# Designing a nanobody against a Prevotella dehydratase

The target is 3-hydroxyacyl-[acyl-carrier-protein] dehydratase from an unclassified Prevotella.

Target sequence: MKLINDFFEIVSKESGEGTLKCKVRLHPEHFIYQAHFPGNPVTPGVCLVQMAAEILGQEYQQSLMLSLLKNIKFKKIVHPEDEPTFVFTKVVKAEGMLSANVSIEDEESQYVKMSLQYMCDHSNV

Starting nanobody, numbered sequentially rather than by an antibody scheme: EVQLVESGGGLVQAGGSLRLSCAASGFTSYYVEMYWYRQAPGKEREWVAAILNEDDRYYADSVKGRFTISRDNSKNTVYLQMNSLKPEDTAVYYCNVASLSPGLRIYIYWGQGTQVTVSS

The predicted pose of the binder on its target:
Amino acid sequence: MKLINDFFEIVSKESGEGTLKCKVRLHPEHFIYQAHFPGNPVTPGVCLVQMAAEILGQEYQQSLMLSLLKNIKFKKIVHPEDEPTFVFTKVVKAEGMLSANVSIEDEESQYVKMSLQYMCDHSNV
Amino acid sequence: EVQLVESGGGLVQAGGSLRLSCAASGFTSYYVEMYWYRQAPGKEREWVAAILNEDDRYYADSVKGRFTISRDNSKNTVYLQMNSLKPEDTAVYYCNVASLSPGLRIYIYWGQGTQVTVSS
């Protein structure tokens, strides 16, 4: 299931030397929130991991498959009314792998930190 | 196929304790998150606690300090230890699993629920 433009949308994007910042807006009407997490809704961590993959995949025009998820720290729950920024640093593409450090944050809070490694689907061969 | 079976609900007096269990089977996912939700009569289902793929644990404000979520990977079971129970904790408690496959497919599963009743 693809989340971009369904579960969330990119509001703004800013890139620089080895850094990508992507502010997102979540869709509280999405069935993940309405059917499975009604009442005090929370953004599932699996959704945040997939959002990171889709944002990176779009930026690098690659289909990504999750190879490694490490050092994940959830510091604060992301609610559908939050508009966090995904900050990707130390982005490395080598030998068919794409890795990055990701911080999900806004001006007042840090929500999640993680280190991700993806296999670039079909581009390794 | 994925199955979630909750147990451990019952009737308890205010100030008492209960331990809920959710046995999960049939998962072949790379990354799995486990949650507890509850639904009181006449209210919407609300999130209570989460345990993510490490020792990261989160709680709704209404249960912080009283409830503890934990996980036994050898039995593929998640627990909710509920202490200092209040009548306001009366609800059906639901186990929820969110999983992510290497192909970035998200799966969400619910258990059938277990009733917790806290009498004053």
């Amino acid at each position: 299931m693809k989340l971009i433009n369904d579960f969330f949308e990119i509001v703004s994007k800013e890139s620089g030397e080895g850094t990508l910042k992507c502010k997102v807006r979540l869709h509280p009407e999405h069935f993940i929130y309405q059917a499975h997490f009604p009442g005090n809704p929370v953004t599932p961590g699996v959704c945040l991991v997939q959002m990171a993959a889709e944002i990176l995949g779009q930026e690098y025009q690659q289909s990504l498959m999750l190879s490694l998820l490490k050092n994940i720290k959830f510091k604060k729950i992301v609610h559908p009314e939050d508009e966090p920024t995904f900050v990707f640093t130390k982005v490395v593409k080598a030998e068919g792998m794409l890795s990055a450090n990701v911080s999900i944050e806004d001006e007042e809070s840090q929500y999640v930190k993680m280190s991700l490694q993806y296999m670039c689907d079909h581009s390794n061969v | 196929e994925v199955q979630l079976v909750e147990s451990g609900g019952g009737l308890v007096q205010a100030g008492g304790s209960l331990r809920l269990s959710c046995a999960a089977s049939g998962f072949t996912s790379y990354y799995v998150e486990m949650y507890w939700y509850r639904q009181a009569p006449g209210k919407e289902r609300e999130w209570v606690a989460a345990i993510l793929n490490e020792d990261d644990r989160y709680y709704a404000d209404s249960v912080k300090g009283r409830f503890t979520i934990s996980r036994d990977n050898s039995k593929n079971t998640v627990y909710l230890q509920m202490n200092s129970l209040k009548p306001e904790d009366t609800a059906v408690y639901y186990c929820n699993v969110a999983s992510l496959s290497p192909g970035l497919r998200i799966y969400i599963y619910w258990g059938q629920g277990t009733q917790v009743t806290v009498s004053s």

All structures and binding outcomes here are computed predictions, untested by experiment.

## Step 1

Is it worth mutating the binder's Pro102 to Arg and Ile106 to Ala, both in CDR3?

Result: Not for binding; no real change is expected, and the parent sequence stays.

Arg102 keeps proline's backbone hydrogen bond with target Leu66 and adds a bond to the backbone of Ser67. Ala106 gives up isoleucine's contacts with target Leu3, Val46, Cys47 and Gln50, making only a backbone hydrogen bond to Gln50. Binder Leu104 gains contact with target Leu64 and Met65, so gains and losses may cancel.

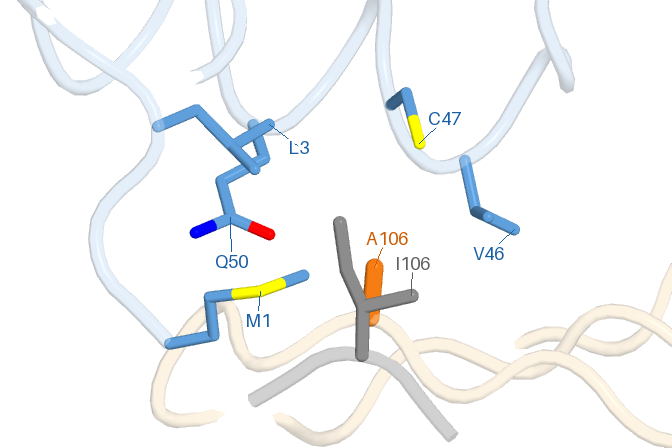
Ile106 to Ala near target Leu3, Val46, Cys47 and Gln50, with the old side chain gray, the new one orange and target residues blue. These views use one predicted model apiece and draw its polar contacts as dashes; the text follows the consensus of the predictions, so the two can differ.

## Step 2

Are Met34 to Tyr in CDR1 and Leu52 to Pro in CDR2 positive, negative or null for affinity?

Result: Positive, by prediction. Both enter the parent sequence.

Neither residue at 34 steadily touches the target, and Pro52 rests against target Phe74 as leucine did. The gains appear nearby: binder Tyr31 and Asp56 now meet Phe74, and Asn53 hydrogen-bonds to the backbone of target Ile72. The mutations may reposition the loops, though their shares cannot be separated.

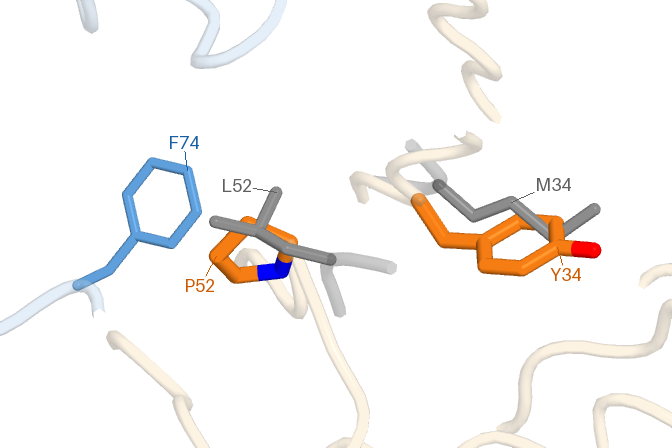
Leu52 to Pro and Met34 to Tyr, shown with target Phe74.

## Step 3

Do Pro52 to Leu in CDR2, with Asn96 to Val and Pro102 to Tyr in CDR3, cost any binding?

Result: No; predicted binding holds about level. The parent sequence stays.

Leu52 still contacts target Phe74, while Val96 only grazes the target's Phe37, which asparagine lay against. Tyr102 retains the bond with target Leu66, a backbone interaction that different side chains can support. Restoring leucine without an evident penalty cautions against crediting Pro52 alone for step 2.

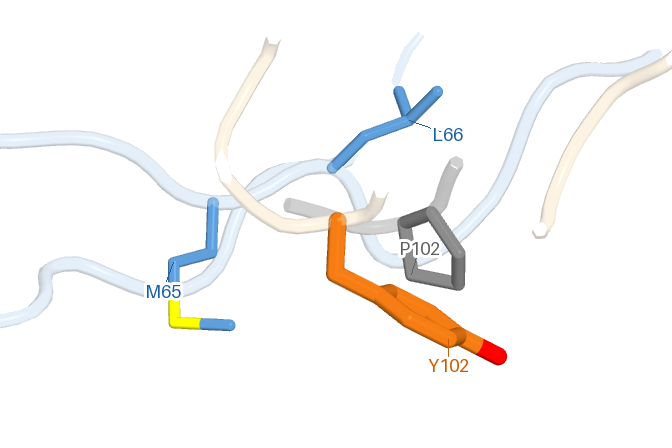
Pro102 to Tyr beside target Met65 and Leu66.

## Step 4

Is a variant with Tyr31 to Glu in CDR1 and Pro102 to Arg in CDR3 a worse binder than the parent sequence?

Result: No, it is predicted to be roughly equivalent, and is not kept.

Tyr31 covers target Val46, Leu69 and Phe74, whereas glutamate, a poor match for that hydrophobic surface, touches only Leu69. Arg102 adds hydrogen bonds to the backbone of target Leu66 and Ser67, which may compensate.

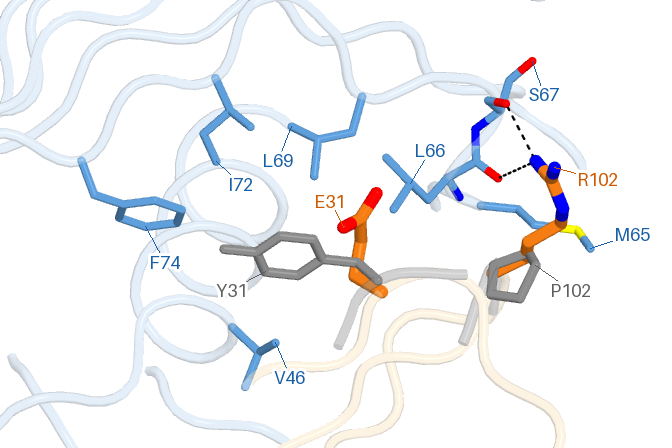
Tyr31 to Glu and Pro102 to Arg, with target Val46, Leu66, Ser67, Leu69 and Phe74.

## Step 5

Do Ser99 to Ala, Pro102 to Arg and Leu104 to Met, all in CDR3, raise, lower or preserve binding?

Result: They raise predicted binding, and all three join the parent sequence.

Position 99 only brushes target Val46 either way, and Arg102 again bonds to the backbone of target Ser67. Leu104 touches target Ala53 and Leu66; the longer, more flexible methionine reaches Val49, Gln50, Leu66 and Tyr118. That broader fit plausibly helps, but no variant isolates it.

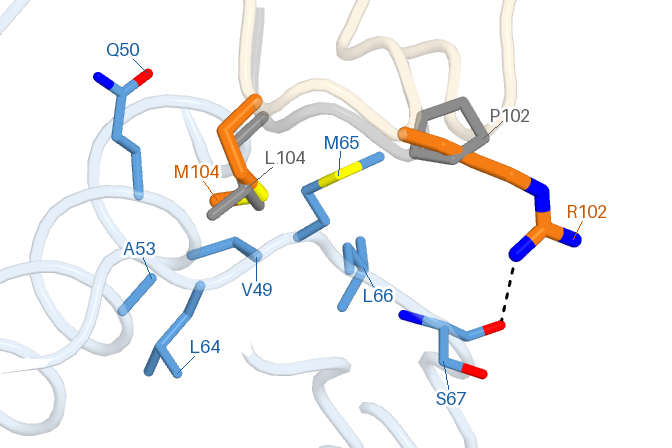
Leu104 to Met and Pro102 to Arg near target Val49, Gln50, Ala53, Leu66 and Ser67.

## Step 6

Is it worth mutating Ala98 to Asp, Ile106 to Val and Ile108 to Gln in CDR3?

Result: Probably not; binding is predicted to fall sharply. The parent sequence stays.

In the parent, Ala98 sits against target Val46, Ile106 against Val46, Cys47 and Gln50, and Ile108 against His36. The variant cannot be placed reliably, so its contacts are unknown. Putting charged and polar groups into this hydrophobic face is a possible cause.

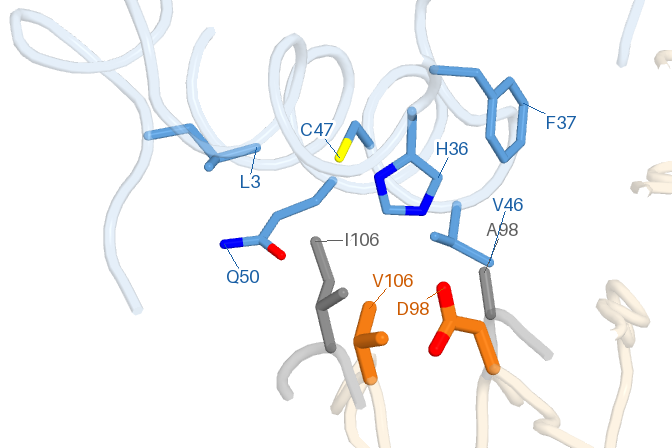
Ile106 to Val and Ala98 to Asp, with target His36, Val46, Cys47 and Gln50.

## Step 7

Are Asp55 to Glu and Asp56 to Gln in CDR2 positive, negative or null for affinity?

Result: Negative, by prediction, so neither is kept.

Position 55 loses only a faint contact with target Lys73. Asp56 has more at stake: a salt bridge with Lys73, contact with Phe74 and a hydrogen bond to Phe74's backbone. Neutral glutamine merely rests against Lys73, suggesting that the charge pairing matters.

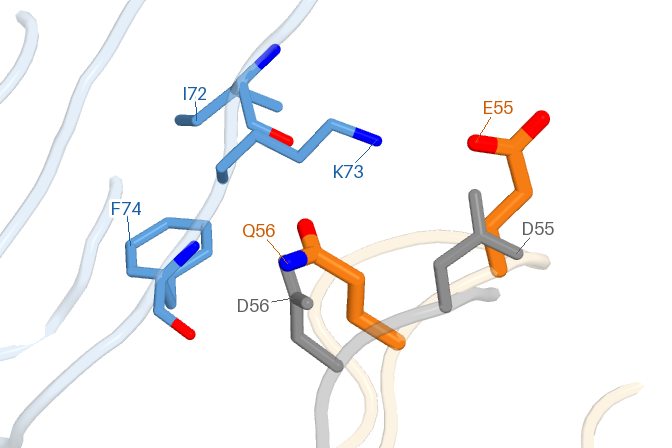
Asp56 to Gln and Asp55 to Glu beside target Ile72, Lys73 and Phe74.

## Step 8

Do Glu33 to Asp in CDR1 and Asn53 to Tyr in CDR2 cost any binding?

Result: Yes, a large loss is predicted. The parent sequence stays.

Glu33 lies against target Gly45 and Val46 and hydrogen-bonds to both backbones. The shorter aspartate keeps those bonds but loses the packing against Val46. Tyr53 touches target Ile72 without asparagine's bond to its backbone, and binder Tyr30 loses its bond to target Leu69. Reach may matter at 33, although either mutation could be responsible.

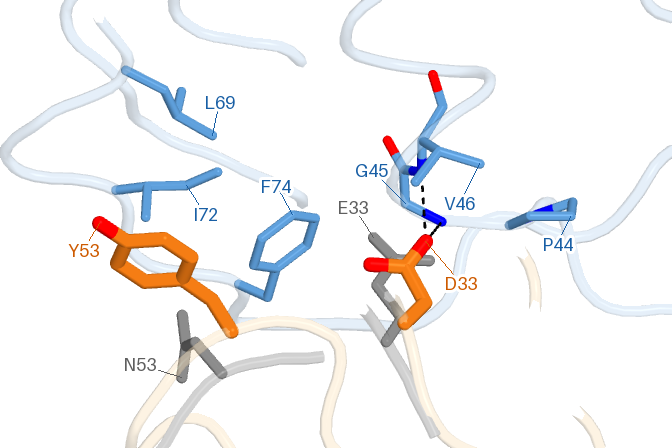
Glu33 to Asp and Asn53 to Tyr, with target Gly45, Val46, Ile72 and Phe74.

## Step 9

Is a variant with Tyr58 to Phe in CDR2 and Asn96 to Thr in CDR3 a worse binder than the parent sequence?

Result: No, it is predicted to be better. Both mutations enter the parent sequence.

Phe58 preserves the ring's contacts with target Phe74, Lys75, Lys76 and Ile77 but loses tyrosine's hydrogen bonds to the backbone of Phe74 and Lys75, which appear dispensable. Thr96 leaves target Phe37 and just grazes His36. These contacts do not explain the gain.

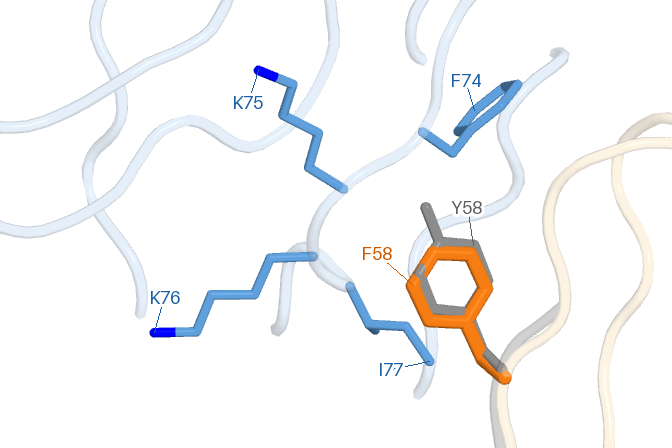
Tyr58 to Phe beside target Phe74, Lys75, Lys76 and Ile77.

## Step 10

Do Glu33 to Leu in CDR1 and Asn53 to Arg in CDR2 raise, lower or preserve binding?

Result: They lower predicted binding greatly and are dropped.

Arg53 keeps the bond to the backbone of target Ile72 and also lies against that residue. Leucine's side chain cannot accept hydrogen bonds, so position 33 loses both bonds to target Gly45 and Val46 and touches only Gly45. This makes Leu33 the likelier cause.

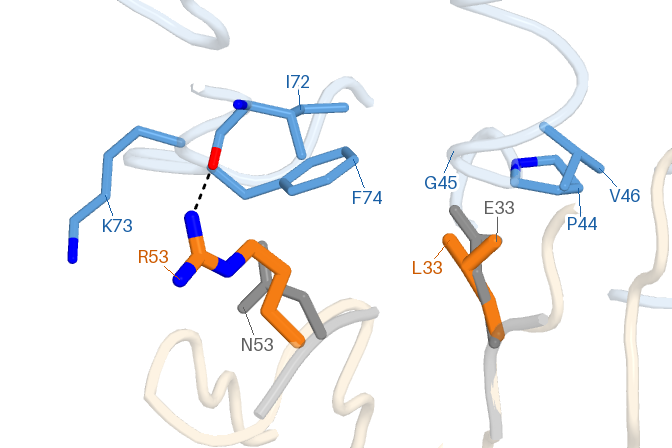
Glu33 to Leu and Asn53 to Arg, with target Gly45, Val46 and Ile72.

## Step 11

Is it worth mutating Asn53 to Tyr and Asp56 to Ile in CDR2?

Result: Probably not; binding is predicted to fall. The parent sequence stays.

Tyr53 touches target Ile72 and Phe74, and Ile56 touches Lys73 and Phe74. However, the Lys73 salt bridge and the hydrogen bonds to both the Ile72 and Phe74 backbones disappear. Hydrophobic contact seems a poor substitute for polar pairing along this loop.

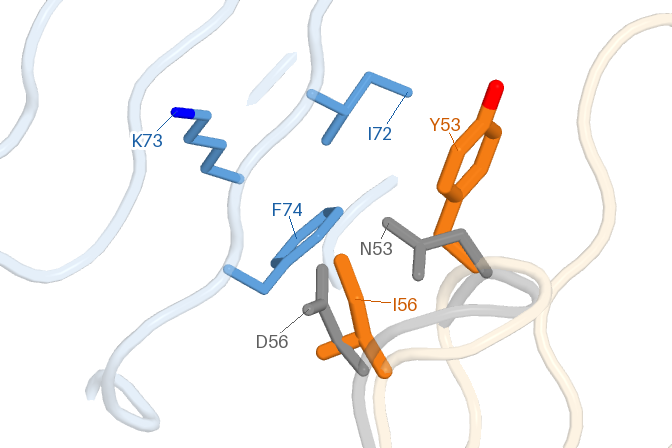
Asp56 to Ile and Asn53 to Tyr beside target Ile72, Lys73 and Phe74.

## Step 12

Are Glu33 to Met in CDR1 and Met104 to Phe in CDR3 positive, negative or null for affinity?

Result: Negative, by prediction. The parent sequence stays.

Met33 contacts target Gly45, Val46 and Phe74 but lacks glutamate's hydrogen bonds, and binder Tyr31 loses contact with Val46 and Phe74. Phe104 keeps methionine's contacts with target Gln50, Leu66 and Tyr118 and adds Ala53 and Met65. The losses around 33 look the likelier cause, leaving Phe104's own effect uncertain.

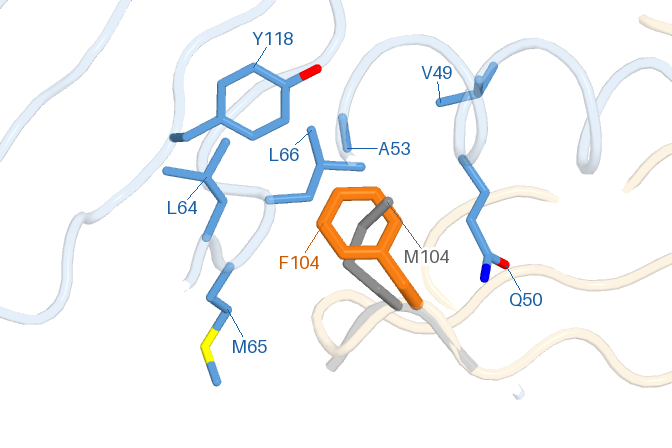
Met104 to Phe among target Gln50, Ala53, Met65, Leu66 and Tyr118.

## Step 13

Do Tyr31 to Glu in CDR1 and Pro52 to Ala in CDR2 cost any binding?

Result: Yes, predicted binding drops steeply, and neither is kept.

Glu31 again gives up target Val46 and Phe74, keeping Leu69, while Ala52 still touches Phe74. Binder Tyr30 loses its bond to the Leu69 backbone. Glu31 is tolerated in step 4, so the damage may come from Ala52, from thinning both contacts around Phe74 together, or from the parent's Arg102 leaving no new bonds to compensate.

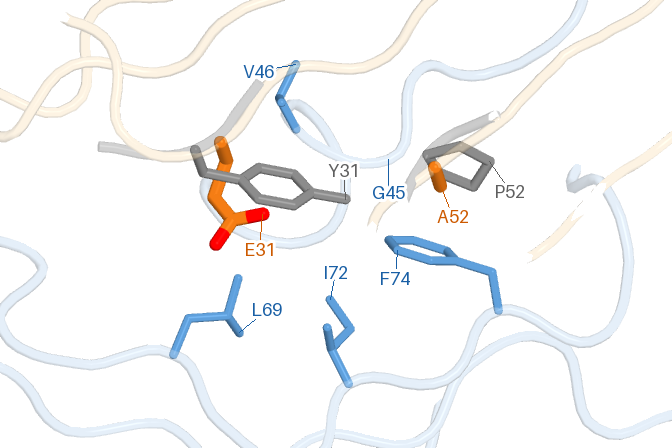
Tyr31 to Glu and Pro52 to Ala, with target Val46, Leu69 and Phe74.

## Step 14

Is a variant with Tyr35 to Pro in CDR1 and Ile106 to Thr in CDR3 a worse binder than the parent sequence?

Result: Yes, it is predicted to be much worse, and the parent sequence stays.

Pro35 loses tyrosine's contacts with target Val42 and Pro44 and may distort the binder's backbone. Thr106 keeps target Val46 but trades packing against Cys47 and Gln50 for hydrogen bonds to Gln50. Since step 1 tolerates alanine at 106, Pro35 is the stronger suspect.

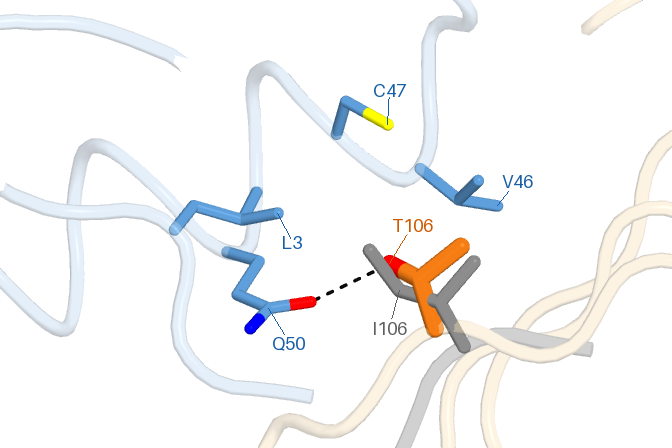
Ile106 to Thr near target Leu3, Val46, Cys47 and Gln50.

## Step 15

Do Tyr30 to Asp and Glu33 to Trp in CDR1, with Phe58 to Leu in CDR2, raise, lower or preserve binding?

Result: They lower predicted binding substantially and are dropped.

Asp30 loses tyrosine's contacts with target Leu66, Leu68 and Leu69, including the backbone bond. Trp33 spreads across target Gly45, Val46, Leu69 and Phe74 but lacks glutamate's hydrogen bonds. Leu58 touches the same residues as phenylalanine, pointing suspicion toward CDR1.

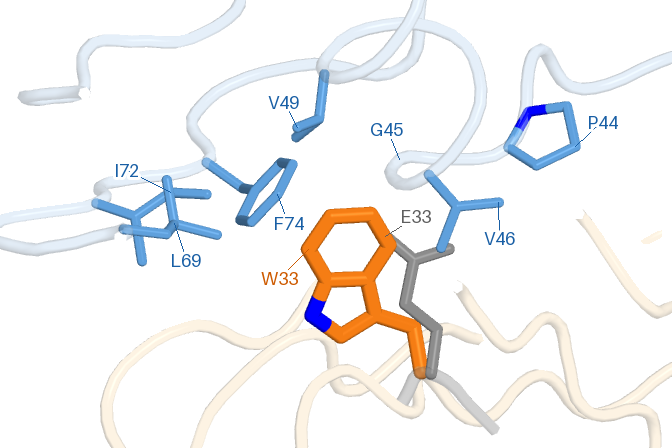
Glu33 to Trp among target Gly45, Val46, Leu69 and Phe74.

## The final design

The best design comes from step 9 and is predicted to bind far better than the start, with a confidently modelled interface. It carries Met34 to Tyr, Leu52 to Pro, Tyr58 to Phe, Asn96 to Thr, Ser99 to Ala, Pro102 to Arg and Leu104 to Met.

Final sequence: EVQLVESGGGLVQAGGSLRLSCAASGFTSYYVEYYWYRQAPGKEREWVAAIPNEDDRFYADSVKGRFTISRDNSKNTVYLQMNSLKPEDTAVYYCTVAALSRGMRIYIYWGQGTQVTVSS

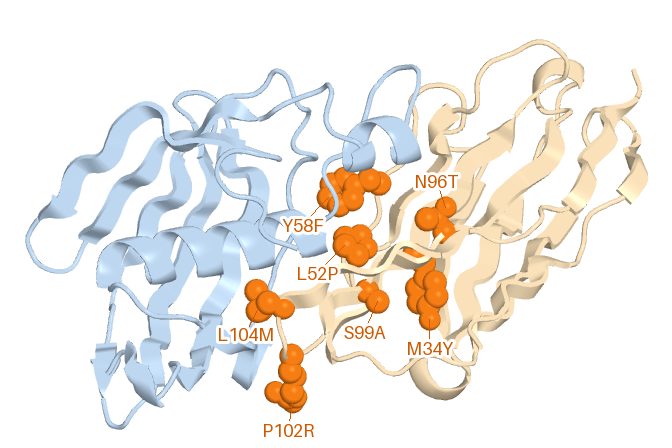
The final complex, with the target pale blue, the binder pale orange and side chains that differ from the start as orange spheres.

## What this target wants

Because the mutations come in groups, these preferences are inferences. The predictions favor two polar anchors on the binder: Glu33 against the backbone of target Gly45 and Val46, and Asp56 paired with target Lys73. Every variant replacing either fares worse, as does every variant replacing Asn53, which bonds to target Ile72.

Around these, they favor binder aromatics: Tyr30 on target Leu66, Leu68 and Leu69, Tyr31 on Val46, Leu69 and Phe74, Tyr35 on Val42 and Pro44, and Phe58 along Phe74 to Ile77. In CDR3, nonpolar residues at 98, 100, 104, 106 and 108 suit the target's helical surface, while position 102 holds Leu66 through its backbone and accepts varied side chains.

The predictions argue against proline at 35, acidic residues at 30 or 98, and trading the polar anchors for hydrophobic bulk.